Student: The target is ribosomal-protein-alanine acetyltransferase from Rhodobacterales: MTRIHVRPGRPFDAGAMAALLNAIIARGGSTAFTTPVTGDVLRDWMAAGDAWHVAEQDGDVIGFQWVGPHADLPADTCDIATFVALDRHGLGVGSALFDASRRAARDRGYRFIVAVIRADNAGGLAYYGSRGFEITRHLPSQRLDDGTTVDKVLTSYRL

The starting design is a 64-residue minibinder: MKKMTLGQALVFAIKHGFTVEDLKTPDGREAYRKFAEKYKKRHGYDESVDLDELVELYEKLKAQ

Computed backbone of the complex, before any changes:
């Protein structure tokens, strides 16, 4: 059994992260993204945030998590995004990632972490709920990048 | 001077539900600019991306 290691993300990880995210996008139903992205796009996104971490197993990136500011959130609140490889759920990857992201957000002086999640993403709702996030708003008829709409929920975690 | 990069702007557009078709229309561009200005002010950006370049990137990614 090979252990899972969580570390700060590096620009070198961008290709592996893009491949992971694009597999999730292709499956559908769990992310606001419907357009595949490149490593360069991810590198730009990660550079705009406050912290990002990758989870590794056997030299493979099997998950990553990002925290950063958001235009519609107060200054004391950060946004979070979590991606775990489809075949690696149930191994504690997301929990290990969140331990690192929570510490980084606290060190940056944030008071809250917010995840905005598709209402039909049962796995995401369960993940954030198990971490202590609570639904604070329902956001009906939110548009995705393909022009379709989904309901979303806003969930919040107090640091 | 801090400039939003094309990749960052693309992710911002996706996360806020701006389609590539929106960004090809005057009304959609105006809505995007207004919303992006709020983001720039909050995060200390002085300059925005070229929307024609953003549309090109967006279309390229959708075509793959």
């Amino acid at each position: 059994m090979t252990r899972i290691h969580v570390r700060p993300g590096r620009p070198f990880d961008a290709g592996a992260m893009a491949a992971l995210l694009n597999a999730i996008i292709a499956r559908g139903g769990s992310t606001a993204f419907t357009t595949p992205v490149t490593g360069d796009v991810l590198r730009d996104w990660m550079a705009a945030g406050d912290a990002w971490h990758v989870a590794e197993q056997d030299g493979d990136v099997i998950g990553f998590q990002w925290v950063g500011p958001h235009a519609d959130l107060p200054a004391d609140t950060c946004d979070i995004a979590t991606f775990v490889a489809l075949d690696r759920h149930g191994l504690g990857v997301g929990s290990a990632l969140f331990d690192a992201s929570r510490r980084a957000a606290r060190d940056r002086g944030y008071r809250f972490i917010v995840a905005v999640i598709r209402a039909d993403n049962a796995g995401g709702l369960a993940y954030y709920g198990s971490r202590g996030f609570e639904i604070t708003r329902h956001l009906p008829s939110q548009r995705l990048d393909d022009g379709t709409t989904v309901d979303k929920v806003l969930t919040s975690y107090r640091l | 001077m801090k400039k939003m990069t094309l990749g960052q702007a693309l992710v911002f557009a996706i996360k806020h539900g701006f389609t590539v078709e929106d960004l090809k229309t005057p009304d959609g561009r105006e809505a995007y600019r207004k919303f992006a200005e709020k983001y720039k002010k909050r995060h200390g950006y002085d300059e925005s991306v070229d929307l024609d370049e953003l549309v090109e990137l967006y279309e390229k990614l959708k075509a793959q």

Where do they meet?

Tutor: Every structure and binding effect here is computed rather than measured. The binder's first helix lies against target Phe33, Val41, Asp44 and Trp45. Its third helix meets the target loop around Pro69 to Asp72, and another target loop, around Asp145, borders the site.

Student: The first step is p.Thr19Arg. This loop threonine grazes target Arg143 through Gly147. What happens?

Tutor: Computed binding goes down, and no reliable pose emerges. Despite the nearby target aspartates, arginine may be too long here, or repelled by target Arg143.

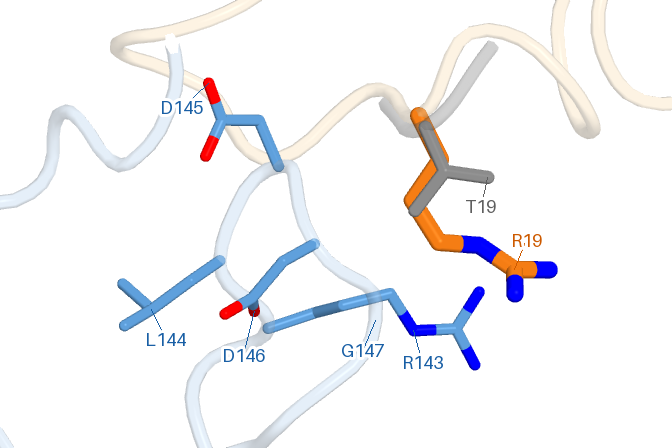
Binder p.Thr19Arg beside target Arg143 to Gly147, with the old side chain gray, the new one orange and target residues blue. Throughout, dashed lines are the polar contacts of just the one model drawn; only those that persist from model to model count as bonds in the text.

Student: And p.Gly17Asp, in the same loop, where glycine brushes target Arg143 and Leu144?

Tutor: Computed binding goes down here too. The binder's placement is uncertain, but the loop may need glycine's small size or backbone freedom.

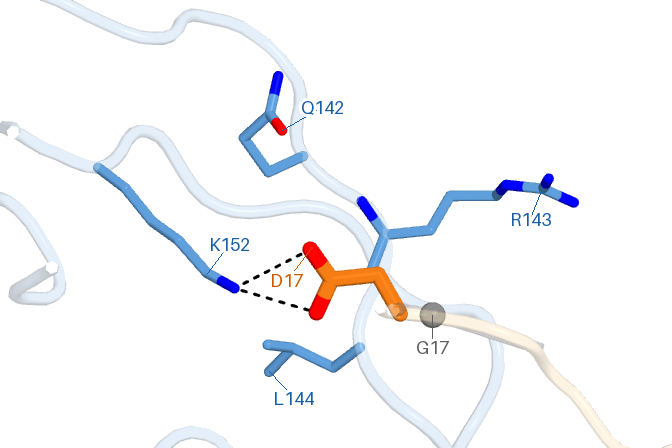
Binder p.Gly17Asp near target Arg143 and Leu144.

Student: What about p.Leu10Met/p.Val11Glu? In the first helix, Leu10 rests on target Val41, and Val11 on target Phe33 and Trp45.

Tutor: Computed binding goes down sharply, leaving no dependable model of the complex. Burying a charge against aromatic rings is a plausible cost, though the mutations are not separated.

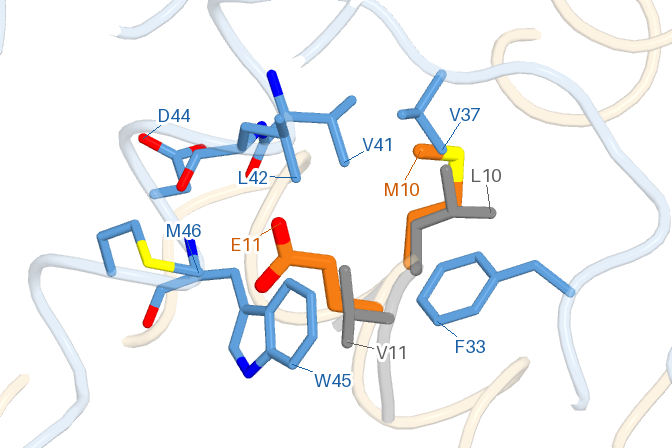
Binder p.Leu10Met/p.Val11Glu overlaid on the earlier pose, with target Phe33, Val41 and Trp45.

Student: Next is p.Ile14Tyr/p.Tyr58Asn. Ile14 in the first helix sits against target Phe33 and Asp145, while Tyr58 in the fourth skims target Thr35 and Asp145.

Tutor: The pair sends computed binding far down, and its contacts cannot be trusted. One mutation adds bulk and the other removes a ring; either could disturb the fit.

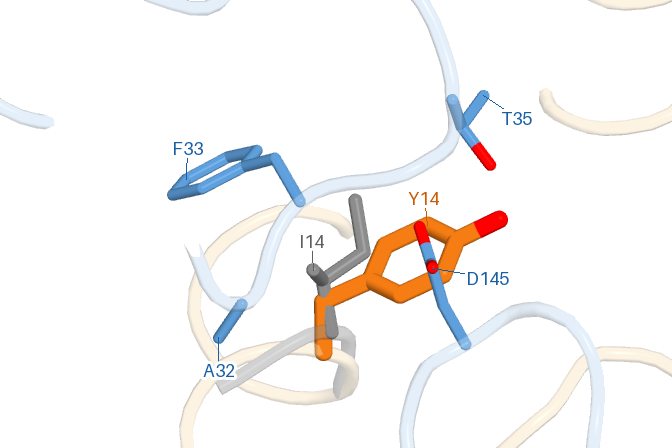
Binder p.Ile14Tyr overlaid on the earlier pose, with target Phe33, Thr35 and Asp145.

Student: How does p.Gly7Ile fare? The backbone of this first-helix glycine hydrogen-bonds to target Asp44.

Tutor: Computed binding goes down steeply, with no clear pose. Glycine probably lets the helix approach the target more closely than a branched side chain allows.

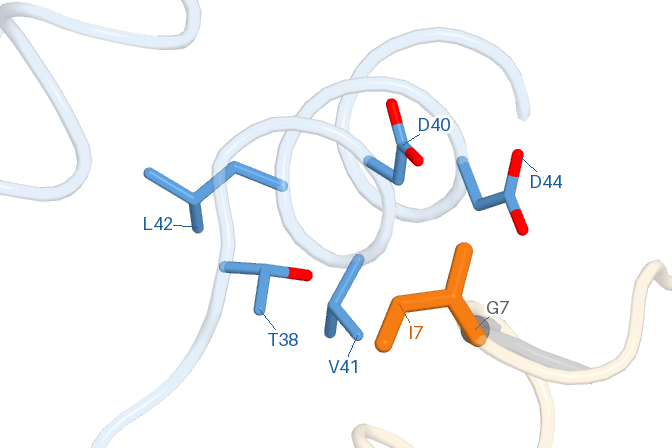
Binder p.Gly7Ile overlaid on the earlier pose, with target Val41 and Asp44.

Student: What does p.Ile14Tyr do alone, at that contact with target Phe33 and Asp145?

Tutor: It is enough to take computed binding far down. No convincing complex forms, perhaps because tyrosine's ring overfills the space isoleucine occupies.

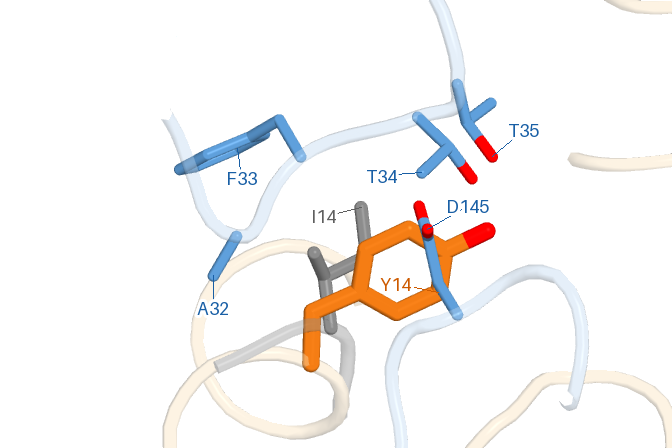
Binder p.Ile14Tyr overlaid on the earlier pose, with target Ala32 to Thr35 and Asp145.

Student: And p.Phe18Arg? This loop phenylalanine only just reaches target Asp145.

Tutor: Computed binding goes down heavily, and the pose is unresolved. So faint a contact does not explain that; the ring may instead support the binder's own fold.

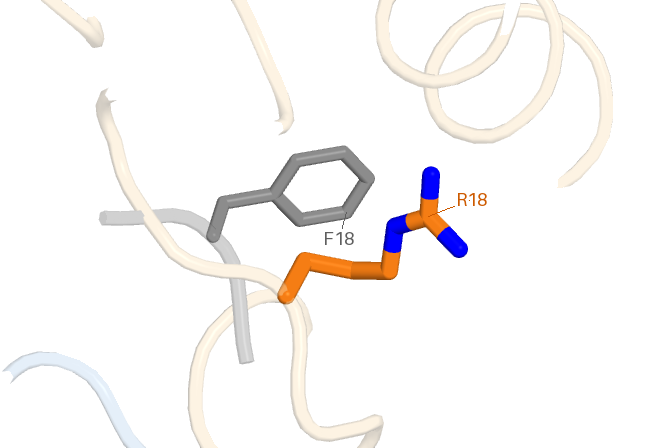
Binder p.Phe18Arg, with no target residue near enough to draw.

Student: Consider p.Asp22Asn/p.Tyr39Gln. Asp22 in the second helix forms a salt bridge with target Arg143, and Tyr39 in the third leans on target Ala71.

Tutor: Down goes computed binding, by a wide margin and without a credible pose. Losing the charge, the aromatic surface or both could be responsible.

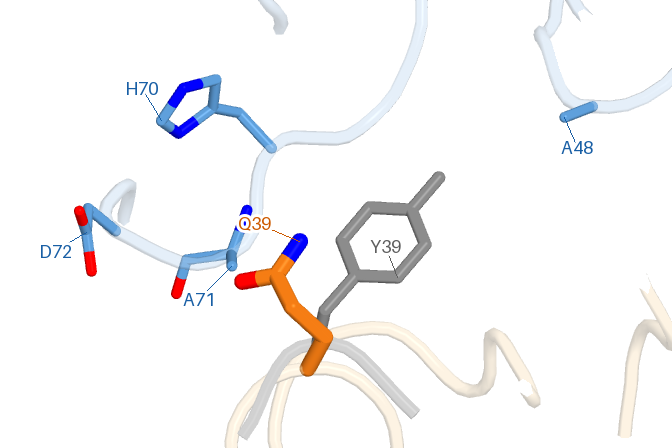
Binder p.Tyr39Gln overlaid on the earlier pose, with target His70, Ala71 and Asp72.

Student: What of p.Ile14Ala, again facing target Phe33 and Asp145?

Tutor: Computed binding goes down a long way, and the binder cannot be placed reliably. With both alanine and tyrosine disfavored, this spot seems to need a medium-sized hydrophobic side chain.

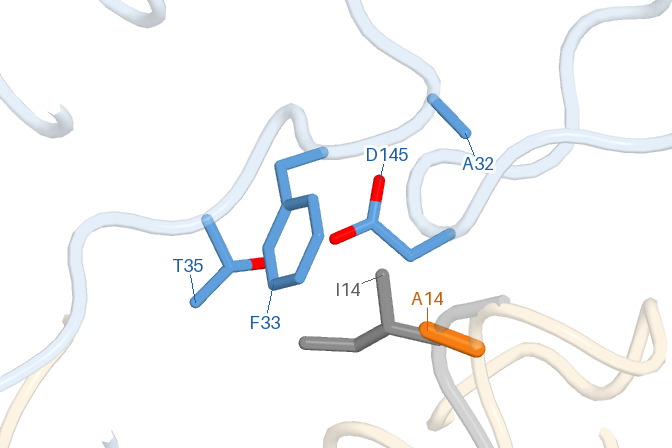
Binder p.Ile14Ala overlaid on the earlier pose, with target Phe33 and Asp145.

Student: Then p.Val11Thr/p.Leu57Val? Val11 meets target Phe33 and Trp45, and Leu57 in the fourth helix lightly contacts target Val41.

Tutor: Computed binding goes down sharply, so the start is still the running best. The pose is uncertain. Like glutamate earlier, threonine may be too polar for the aromatic patch, but the shorter side chain at binder position 57 could also matter.

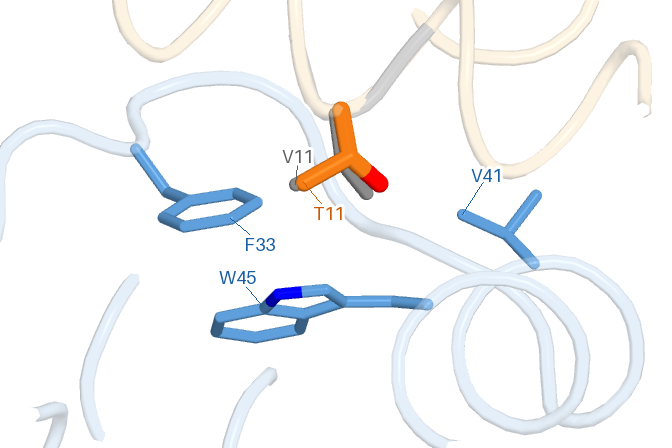
Binder p.Val11Thr overlaid on the earlier pose, with target Phe33, Val41 and Trp45.

Student: How about p.Leu61Gln? This fourth-helix leucine grazes target Thr35, Pro36, Thr38 and Val41.

Tutor: Computed binding goes up greatly, making this the running best. Gln61 hydrogen-bonds to the backbone and side chain of target Thr38 and lies against Val41. Binder Leu57 also settles onto target Val41, and binder Gln64 bonds to the backbone of target Pro36. The new amide probably satisfies polar groups that leucine cannot.

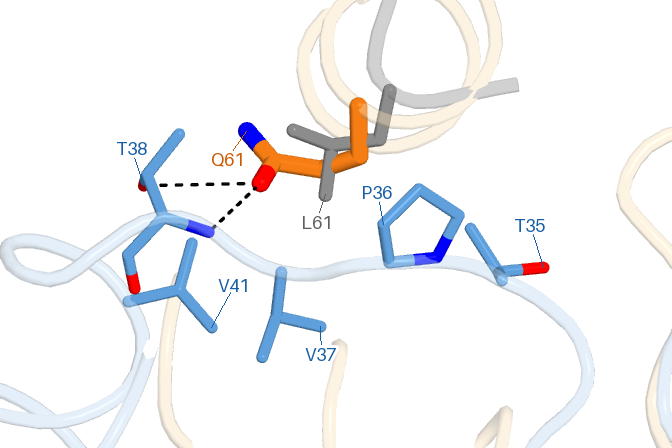
Binder p.Leu61Gln beside target Thr35 to Thr38 and Val41.

Student: With Gln61 kept, what does p.Lys15Gln do? Lys15 in the first helix touches target Phe33, Trp45 and Trp66 and forms a salt bridge with target Asp79.

Tutor: Computed binding goes far down. Gln15 holds no lasting contact with the target, and binder Gln64 loses its hydrogen bond. In this design, lysine's reach and charge appear to help anchor the helix.

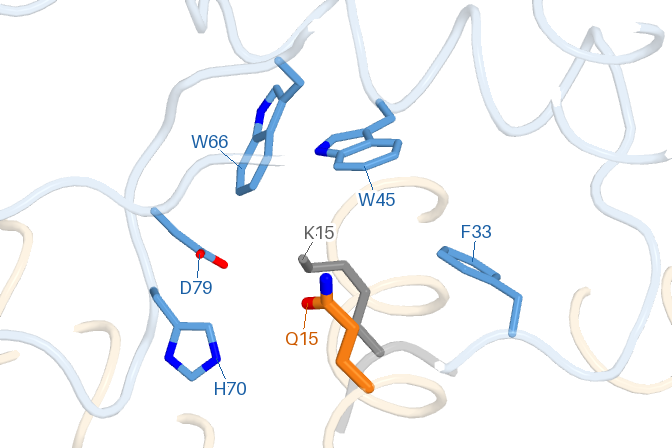
Binder p.Lys15Gln among target Phe33, Trp45, Trp66 and Asp79.

Student: Back on the running best, what about p.Tyr39Met, where tyrosine leans on target Ala71?

Tutor: Computed binding goes up, and Met39 is carried forward. It touches target Pro69 as well as Ala71. Binder Phe12 also reaches target Pro69, and binder His16 bonds to the backbone of target Ala71, although binder Arg42 loses some contacts. A flexible hydrophobic chain may fit this loop better than a rigid ring or the polar glutamine of the earlier pair.

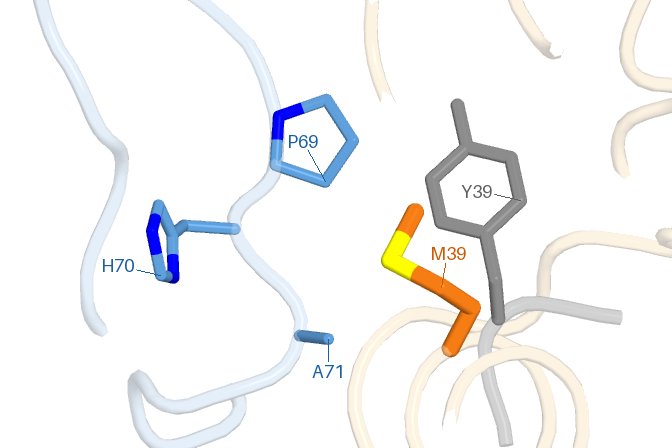
Binder p.Tyr39Met beside target Pro69, His70 and Ala71.

Student: Next comes p.Lys15Gln/p.Phe35Lys. Lys15 now contacts target Phe33, Trp66 and Asp79, and Phe35 in the third helix rests on target Ala71.

Tutor: With this pair computed binding goes up, and both mutations join the running best. Gln15 touches only target Phe33, while Lys35 keeps the Ala71 contact and adds a salt bridge to target Asp72. Binder Lys2 and Gln8 gain hydrogen bonds to the target backbone, as binder Thr5 and Leu6 lose theirs to target Asp44.

Student: How does that square with p.Lys15Gln alone?

Tutor: The new salt bridge may outweigh the lost one. But p.Phe35Lys never appears alone, and the background now includes Met39, so the credit stays with the pair.

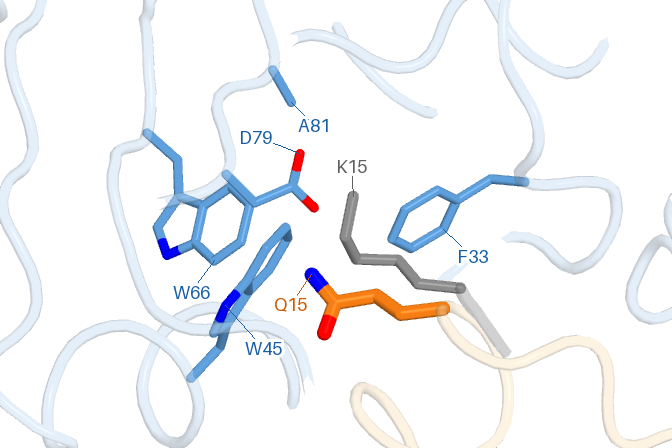
Binder p.Lys15Gln near target Phe33, Trp66 and Asp79.

Student: And p.His16Met/p.Lys35Met? His16 in the first helix hydrogen-bonds to target His70 and the backbone of Ala71, while Lys35 pairs with target Asp72.

Tutor: Computed binding goes down steeply. Met16 still touches target His70, and Met35 target Ala71, but those hydrogen bonds and the salt bridge vanish. Packing alone seems insufficient here, though each mutation's share is unknown.

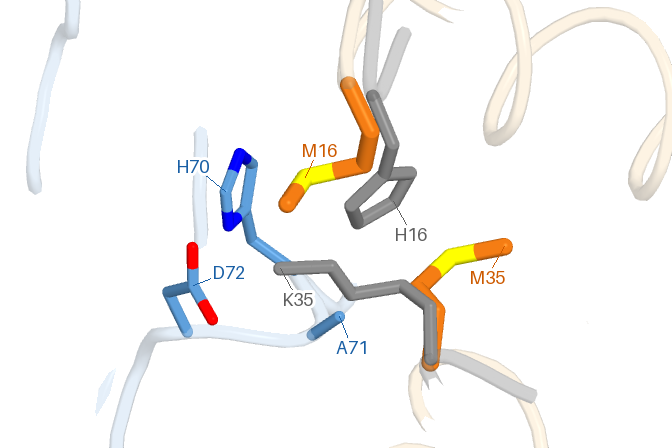
Binder p.His16Met/p.Lys35Met beside target His70, Ala71 and Asp72.

Student: What about p.Tyr58Glu? In the running best, Tyr58 lies on target Thr35 and hydrogen-bonds to the backbone of target Asp145.

Tutor: That mutation takes computed binding far down. Glu58 loses both contacts and puts a negative charge near target Asp145, which probably repels it. Binder Ile14, Gln15 and Thr19 lose contacts too.

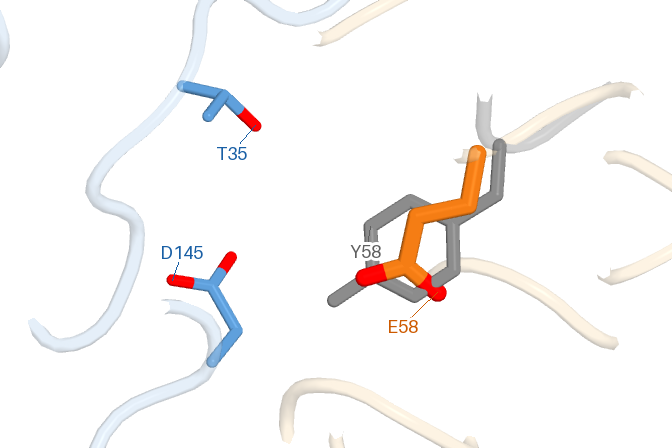
Binder p.Tyr58Glu beside target Thr35 and Asp145.

Student: Which design is best overall?

Tutor: The one carrying p.Lys15Gln/p.Phe35Lys/p.Tyr39Met/p.Leu61Gln, whose computed binding is far above the start's: MKKMTLGQALVFAIQHGFTVEDLKTPDGREAYRKKAEKMKKRHGYDESVDLDELVELYEKQKAQ

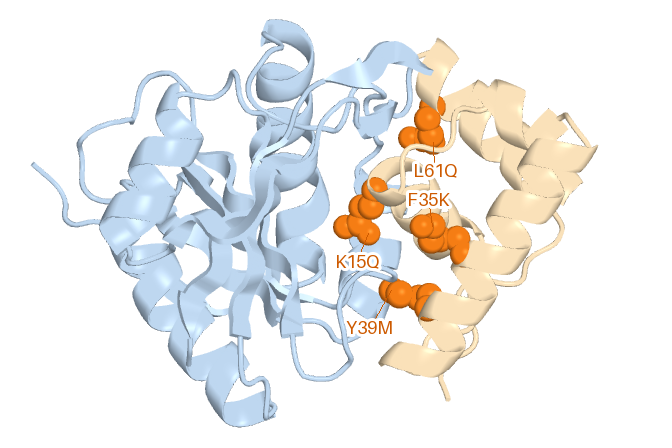
The final complex, with the target pale blue, the binder pale orange and side chains that differ from the start as orange spheres.

Student: So what does this target want from a binder?

Tutor: The predictions favor a close-fitting first helix, with tiny Gly7 by target Asp44 and hydrophobic Leu10, Val11 and Ile14 against target Val41, Trp45 and Phe33. They also favor flexible, nonpolar Met39 on target Pro69 and Ala71.

Around that packing they favor matched polar partners: binder Gln61 with target Thr38, binder His16 with target His70, binder Lys35 with target Asp72, binder Tyr58 with the backbone of target Asp145, and binder Asp22 with target Arg143. The evidence for binder positions 10, 11, 16, 22 and 35 comes only from paired mutations.

They argue against bulk at binder position 7, a much larger or smaller residue at 14, charges at 17 to 19, an acid at 58 and probably polarity at 11. Giving up binder Lys15 is favored only in the design that also has Lys35 and Met39.